Side-chain substitutions in a nanobody against acylphosphatase

The target is acylphosphatase from Bacillaceae: MVKTKLFVHGHVQGVGFRYYAQTKAIHRNIKGFAKNMDNGSVEIVAEGETRQLEAFIDDMKKGSPLAKVKDIEQTECSEEETFSAFDIRY

The starting nanobody, numbered sequentially along its chain, is: QVQLQESGGGLVQAGGSLRLSCAASGQTSSVELMGWFRQAPGKEREFVALIISINGNTYYADSVQGRFTISRDNAETTVYLQMNSLKPEDTAVYYCAALALDPDDPGESEYYWGQGTQVTVSS

Backbone model:
């Protein structure tokens, strides 16, 4: 299991993106959360098997139909929290 | 492949209600989510509401929260949008959308759209 943090930049709020992320996470057995940030980006904490996590990141690059993903910043995740699901956080 | 057909649009006075329907056909077992989007004249298409197939969770745009309700039938092939307390700002073409798995490229999903149904809310 690998854990990573993503910041998804672009036109990604108000377009159903967090729910698209949750759908793909469920399909790929990814745990964590998606959260809208005040700066307009979406923060994603994702935990899963390496190959599935890579596929999930590719899903985020593709985005929901109305999202315009400009960039995905991937950083080390220092979260010690373990996850049982992929949640939408506020 | 998934095919989507919307119905239920029309003309209604402000404060009124409408119920939209979207019937899915084809490979409906591959659908991961269904939802509603809308496009007003001269504006970009925007998210309205959706329901996730596997868990039934529903989500709404802030502008419709508390006024619109998305639901589905027992067979889970038809999705409804109950629109209450309609405002002139809700005037738009409403599109049904589905995200479904691509059987030819495992792990990939494709979006499918209906043709749209016009909702007009007069003041």
């Amino acid at each position: 299991m690998v854990k990573t943090k993503l910041f998804v930049h672009g036109h990604v709020q108000g377009v159903g993106f967090r729910y698209y992320a949750q759908t793909k996470a469920i399909h790929r057995n990814i745990k964590g959360f998606a959260k809208n940030m005040d700066n307009g980006s979406v923060e994603i904490v994702a935990e899963g098997e390496t190959r599935q996590l890579e596929a999930f990141i590719d899903d985020m690059k593709k985005g929901s139909p109305l999202a315009k993903v400009k960039d995905i910043e991937q950083t080390e995740c220092s979260e010690e929290e373990t996850f049982s699901a992929f949640d939408i956080r506020y | 492949q998934v095919q989507l057909q919307e119905s239920g649009g029309g003309l209604v006075q402000a404060g009124g209600s409408l119920r939209l329907s979207c019937a899915a056909s084809g490979q409906t077992s591959s659908v991961e989510l269904m939802g509603w989007f809308r496009q007003a004249p001269g504006k970009e298409r925007e998210f309205v509401a959706l329901i996730i197939s596997i868990n039934g969770n529903t989500y709404y745009a802030d502008s419709v929260q508390g006024r619109f309700t998305i639901s589905r039938d027992n067979a889970e092939t038809t999705v409804y949008l109950q629109m209450n307390s309609l405002k002139p700002e809700d005037t738009a073409v409403y599109y049904c959308a589905a995200l479904a798995l691509d059987p030819d490229d495992p792990g990939e999903s494709e979006y499918y759209w209906g043709q749209g149904t016009q909702v007009t809310v007069s003041s």

All structures described here, and all gains or losses in affinity, are computed rather than measured.

The first mutant carries L33->V in the nanobody's CDR1, where leucine rests against target T23. This substitution is expected to reduce affinity, so the starting sequence remains the baseline. The mutant cannot be placed reliably on the target, but valine may be too short to fill the leucine's space.

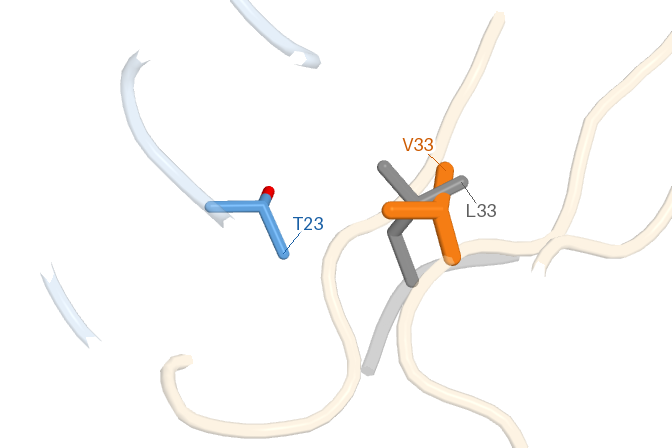
L33->V beside target T23, with the old side chain gray, the new one orange and target residues blue. Only one of the repeated predictions is pictured each time, with dashes for its possible hydrogen bonds; the text goes by what most predictions agree on, which may be fewer bonds.

In CDR3, G107->D replaces a glycine that forms a backbone hydrogen bond with target R28. Affinity is expected to rise, and D107 joins the baseline. Aspartate keeps the hydrogen bond and adds a salt bridge to the same arginine, which probably accounts for the gain.

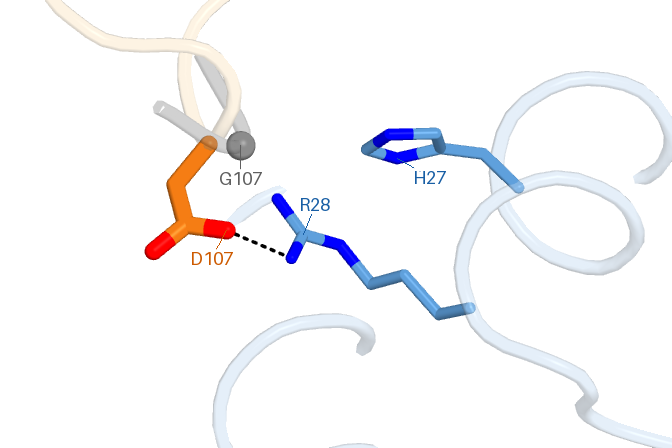
G107->D with target H27 and R28.

Y59->I alters a CDR2 tyrosine that lies against target Y19 and I88 and hydrogen bonds to target Q22. The substitution is expected to reduce affinity greatly and is set aside. No dependable binding geometry emerges, although isoleucine plainly lacks the ring and hydroxyl that seem suited to those partners.

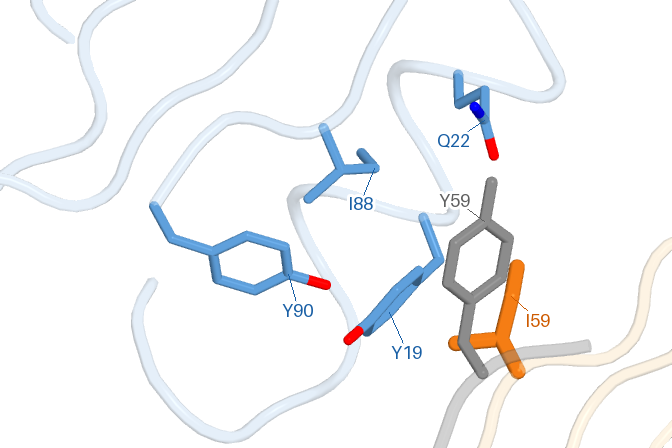
Y59->I with target Y19, Q22, I88 and Y90.

The next mutant, E108->G, changes a CDR3 glutamate that forms a salt bridge with target K62. Reduced affinity is expected, so E108 stays. Glycine makes no lasting contact with the target, and both the missing charge pair and a more flexible loop could contribute.

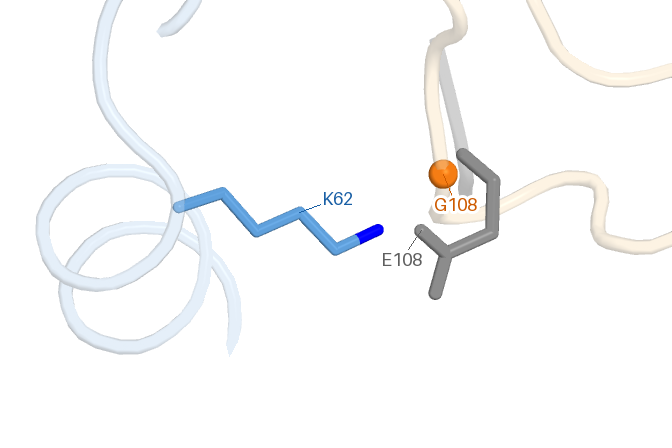
E108->G with target K62.

E32->Q changes a CDR1 glutamate that touches target T23 and forms a salt bridge with target K24. It is expected to enhance affinity and is carried forward. Glutamine retains the T23 contact without the salt bridge. A charged group must shed water to enter an interface, and here that cost may exceed what pairing with the lysine repays.

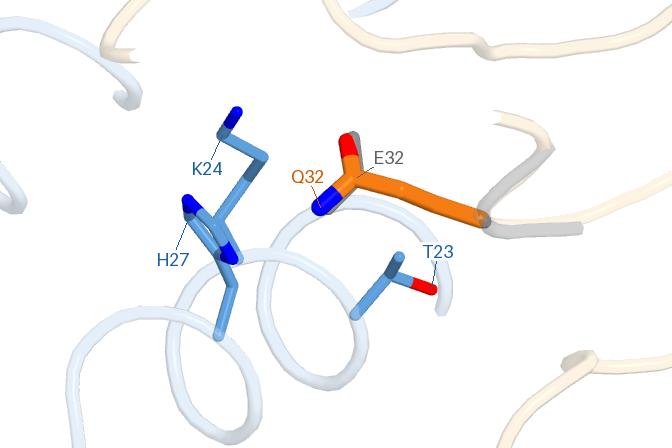
E32->Q with target T23, K24 and H27.

Y111->F removes the hydroxyl from a CDR3 ring that, in the current baseline, sits against target S64 and P65. With enhanced affinity expected, this mutant becomes the baseline. Phenylalanine keeps those contacts and also meets target Y20, as the tyrosine does in the starting design. The ring may settle more easily without a polar group to accommodate.

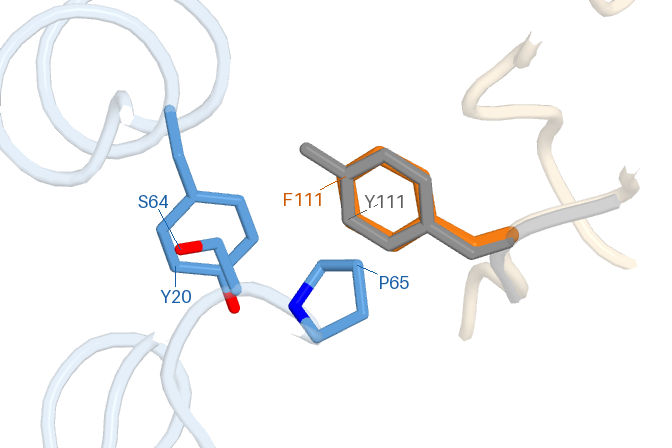
Y111->F with target Y20, S64 and P65.

The following mutant combines N57->T and Y59->F in CDR2 with L101->I in CDR3. In the baseline, N57 grazes target Q22, Y59 contacts target Y19, Q22 and I88 and hydrogen bonds to Q22, and L101 leans on target H27. Together the substitutions are expected to reduce affinity sharply, and none is kept.

T57 has no stable contact, F59 retains only target Y19, and I101 touches target K24 as well as H27. Elsewhere, nanobody Q32 gains packing and a hydrogen bond with target H27, and W113 reaches target L66, while nanobody F47, I52 and I54 lose target G16, Q22 and I26, respectively. The missing hydroxyl at position 59 is a plausible cause, but its effect cannot be separated from the others.

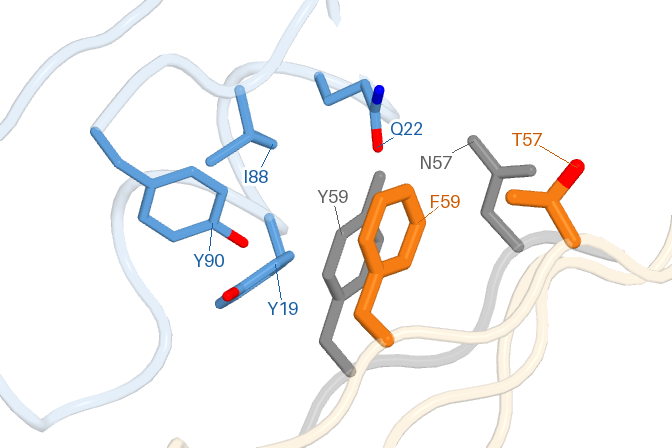
Y59->F and N57->T with target Y19, Q22, I88 and Y90.

D107->T revisits the CDR3 aspartate that holds target R28 through a salt bridge and a backbone hydrogen bond. The expected result is lower affinity, and aspartate is retained. Threonine, like the original glycine, makes only the backbone bond, which supports the idea that the negative charge is what helps here. Nanobody E108 also comes close to the like-charged target D59, possibly adding repulsion.

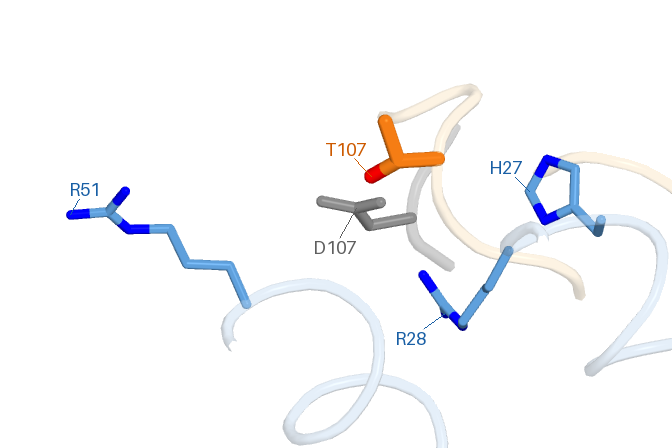
D107->T with target H27, R28 and R51.

F111->D puts an acid in place of the CDR3 ring that contacts target Y20, S64 and P65. A large reduction in affinity is expected, leaving the baseline unchanged. Aspartate reaches only P65. It is probably both too small and too polar for a patch formed largely by tyrosine and proline rings.

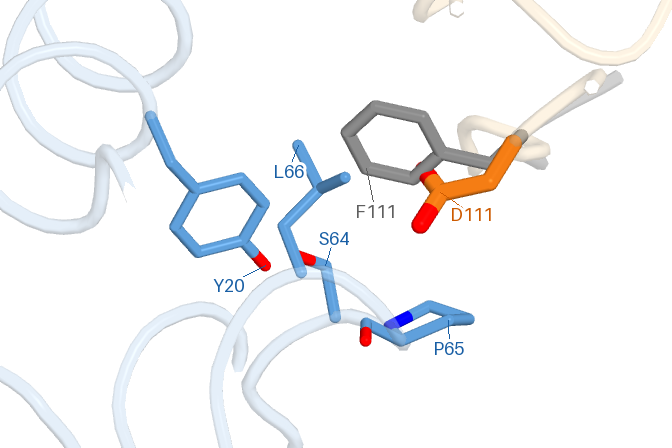
F111->D with target Y20, S64, P65 and L66.

F111->M replaces the same phenylalanine, beside target Y20, S64 and P65, with a flexible nonpolar chain. This too is expected to reduce affinity greatly, and F111 remains. Methionine likewise touches only P65, suggesting that the site needs the broad, flat shape of a ring as well as hydrophobicity.

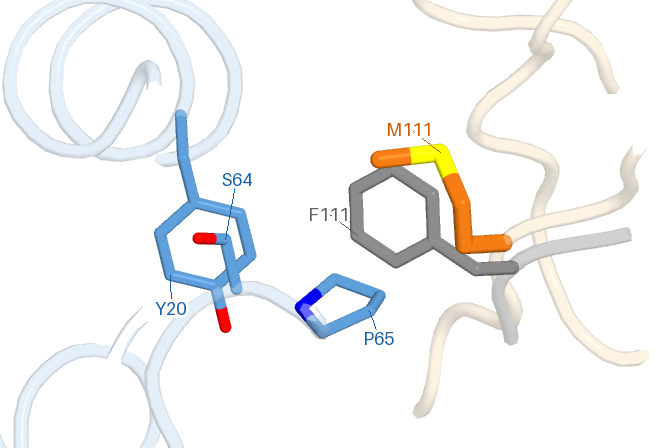
F111->M with target Y20, S64 and P65.

With L101->R, the CDR3 leucine against target H27 becomes a long, positively charged residue. Expected affinity falls steeply, so the leucine is kept. Arginine still touches H27, but nanobody F111 loses target Y20. The charge may be unwelcome near target K24 and R28 and may shift the loop, though the contacts do not establish this.

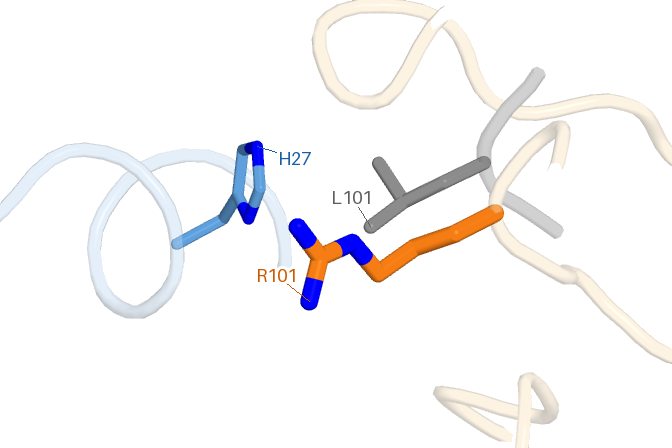
L101->R with target H27.

Another mutant joins Y59->M in CDR2 to L99->Y and S109->L in CDR3. Y59 engages target Y19, Q22 and I88, L99 lies against target Y20, and S109 hydrogen bonds to target K24. The combination is expected to reduce affinity severely and is discarded. Its placement is too uncertain for contacts to be assigned. Lost hydrogen bonding groups or crowding at position 99 could each be responsible.

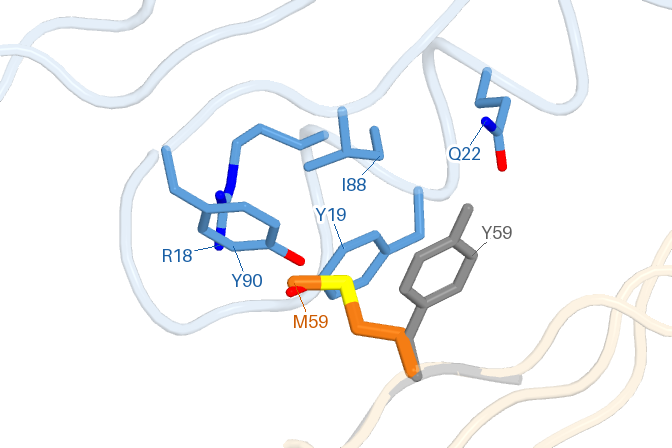
Y59->M, overlaid on the baseline's pose, with target R18, Y19, Q22, I88 and Y90.

Back in CDR1, Q32->L replaces the glutamine that touches target T23. The substitution is expected to enhance affinity and enters the baseline. Leucine packs against both T23 and H27 of the target, although nanobody F111 loses target S64. The progression from glutamate through glutamine to leucine suggests that this face of the target helix prefers a nonpolar partner.

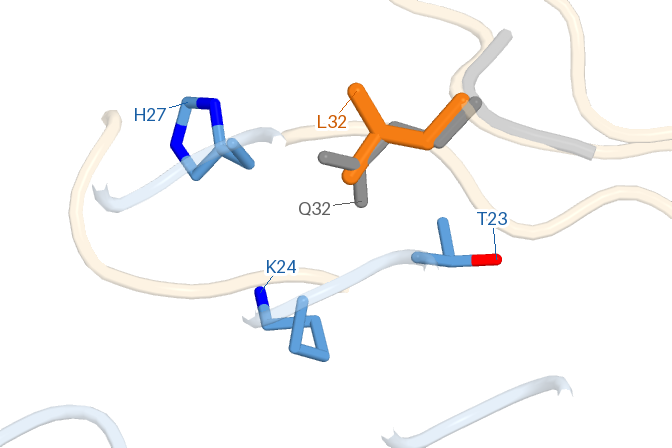
Q32->L with target T23, K24 and H27.

L99->Y, P106->T and D107->Y are made together in CDR3. Beforehand, L99 contacts target Y20, P106 has a backbone hydrogen bond with target H27, and D107 pairs with target R28. Much lower affinity is expected, and the baseline stands. No trustworthy model of this complex is available. Removing the aspartate's charge probably contributes, as with threonine at 107, but the bulkier residue at 99 and the loss of proline's rigidity may also matter.

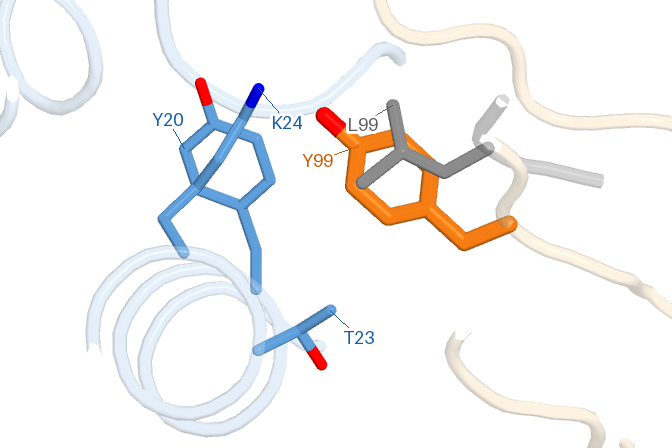
L99->Y with target Y20, T23 and K24.

Next come L33->F in CDR1 with E110->Y and F111->D in CDR3. In the baseline, L33 touches target T23, E110 forms a salt bridge with target K62, and F111 meets target Y20 and P65. This set is expected to reduce affinity greatly and is not adopted.

F33 keeps target T23, Y110 has no persistent contact, and D111 holds only target P65. Nanobody I52 also loses target Q22. New contacts fail to compensate: nanobody E44 hydrogen bonds to target H11, E108 pairs with target K62, and W113 touches target L66. Given its large predicted cost alone, F111->D could explain much of the result.

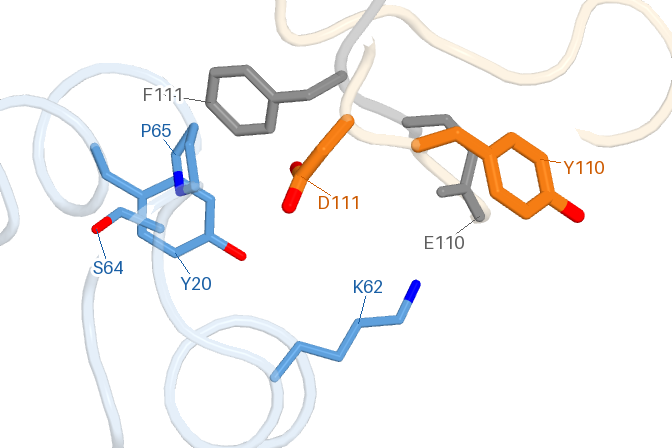
F111->D and E110->Y with target Y20, K62, S64 and P65.

Within CDR2, L50->P, I54->A and T58->A are combined. L50 lies against target Y19 and I54 against target I26, while T58 has no consistent contact. The mutant is expected to enhance affinity and becomes the baseline. P50 still meets Y19, A54 only brushes I26, A58 remains without a steady partner, and nanobody F111 regains target S64. These contacts do not readily explain the gain, and no single substitution can be credited.

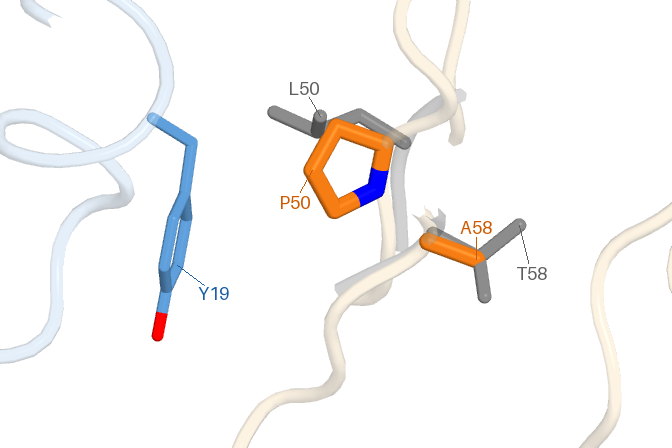
L50->P and T58->A with target Y19.

This mutant is the best design overall, with a confidently modelled interface and much higher expected affinity than the start. It carries E32->L, L50->P, I54->A, T58->A, G107->D and Y111->F: QVQLQESGGGLVQAGGSLRLSCAASGQTSSVLLMGWFRQAPGKEREFVAPIISANGNAYYADSVQGRFTISRDNAETTVYLQMNSLKPEDTAVYYCAALALDPDDPDESEFYWGQGTQVTVSS

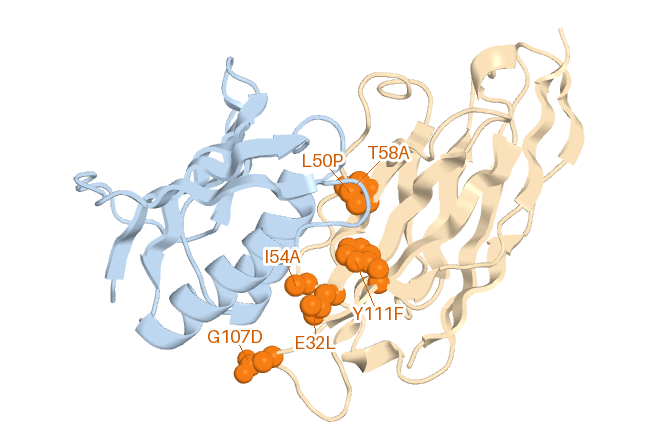
The final complex, with the target pale blue, the nanobody pale orange and side chains that differ from the start as orange spheres.

Against this target, the predictions favor nonpolar cover along the helix from Y19 to H27. Nanobody L32, L33, L99 and L101 supply it around target Y20, T23 and H27, with P50 and I52 against target Y19 and Q22. The framework aromatics F37, F47 and W113 extend the interface over the target's loops, though no mutant tests them. Position 111 favors phenylalanine against target Y20, S64 and P65, and position 59 favors tyrosine, which both packs against target Y19 and I88 and hydrogen bonds to target Q22.

The predictions favor charge only in particular places. Aspartate at nanobody position 107 suits target R28, and glutamate is preferred to glycine at 108, although its salt bridge is absent from the final model. Target K24 is met by a hydrogen bond from nanobody S109, with no need for an acid at 32. The changes to avoid, on these estimates, are shortening L33 to valine, placing arginine at 101, removing the charge at 107, and giving up the aromatic ring at 59 or 111.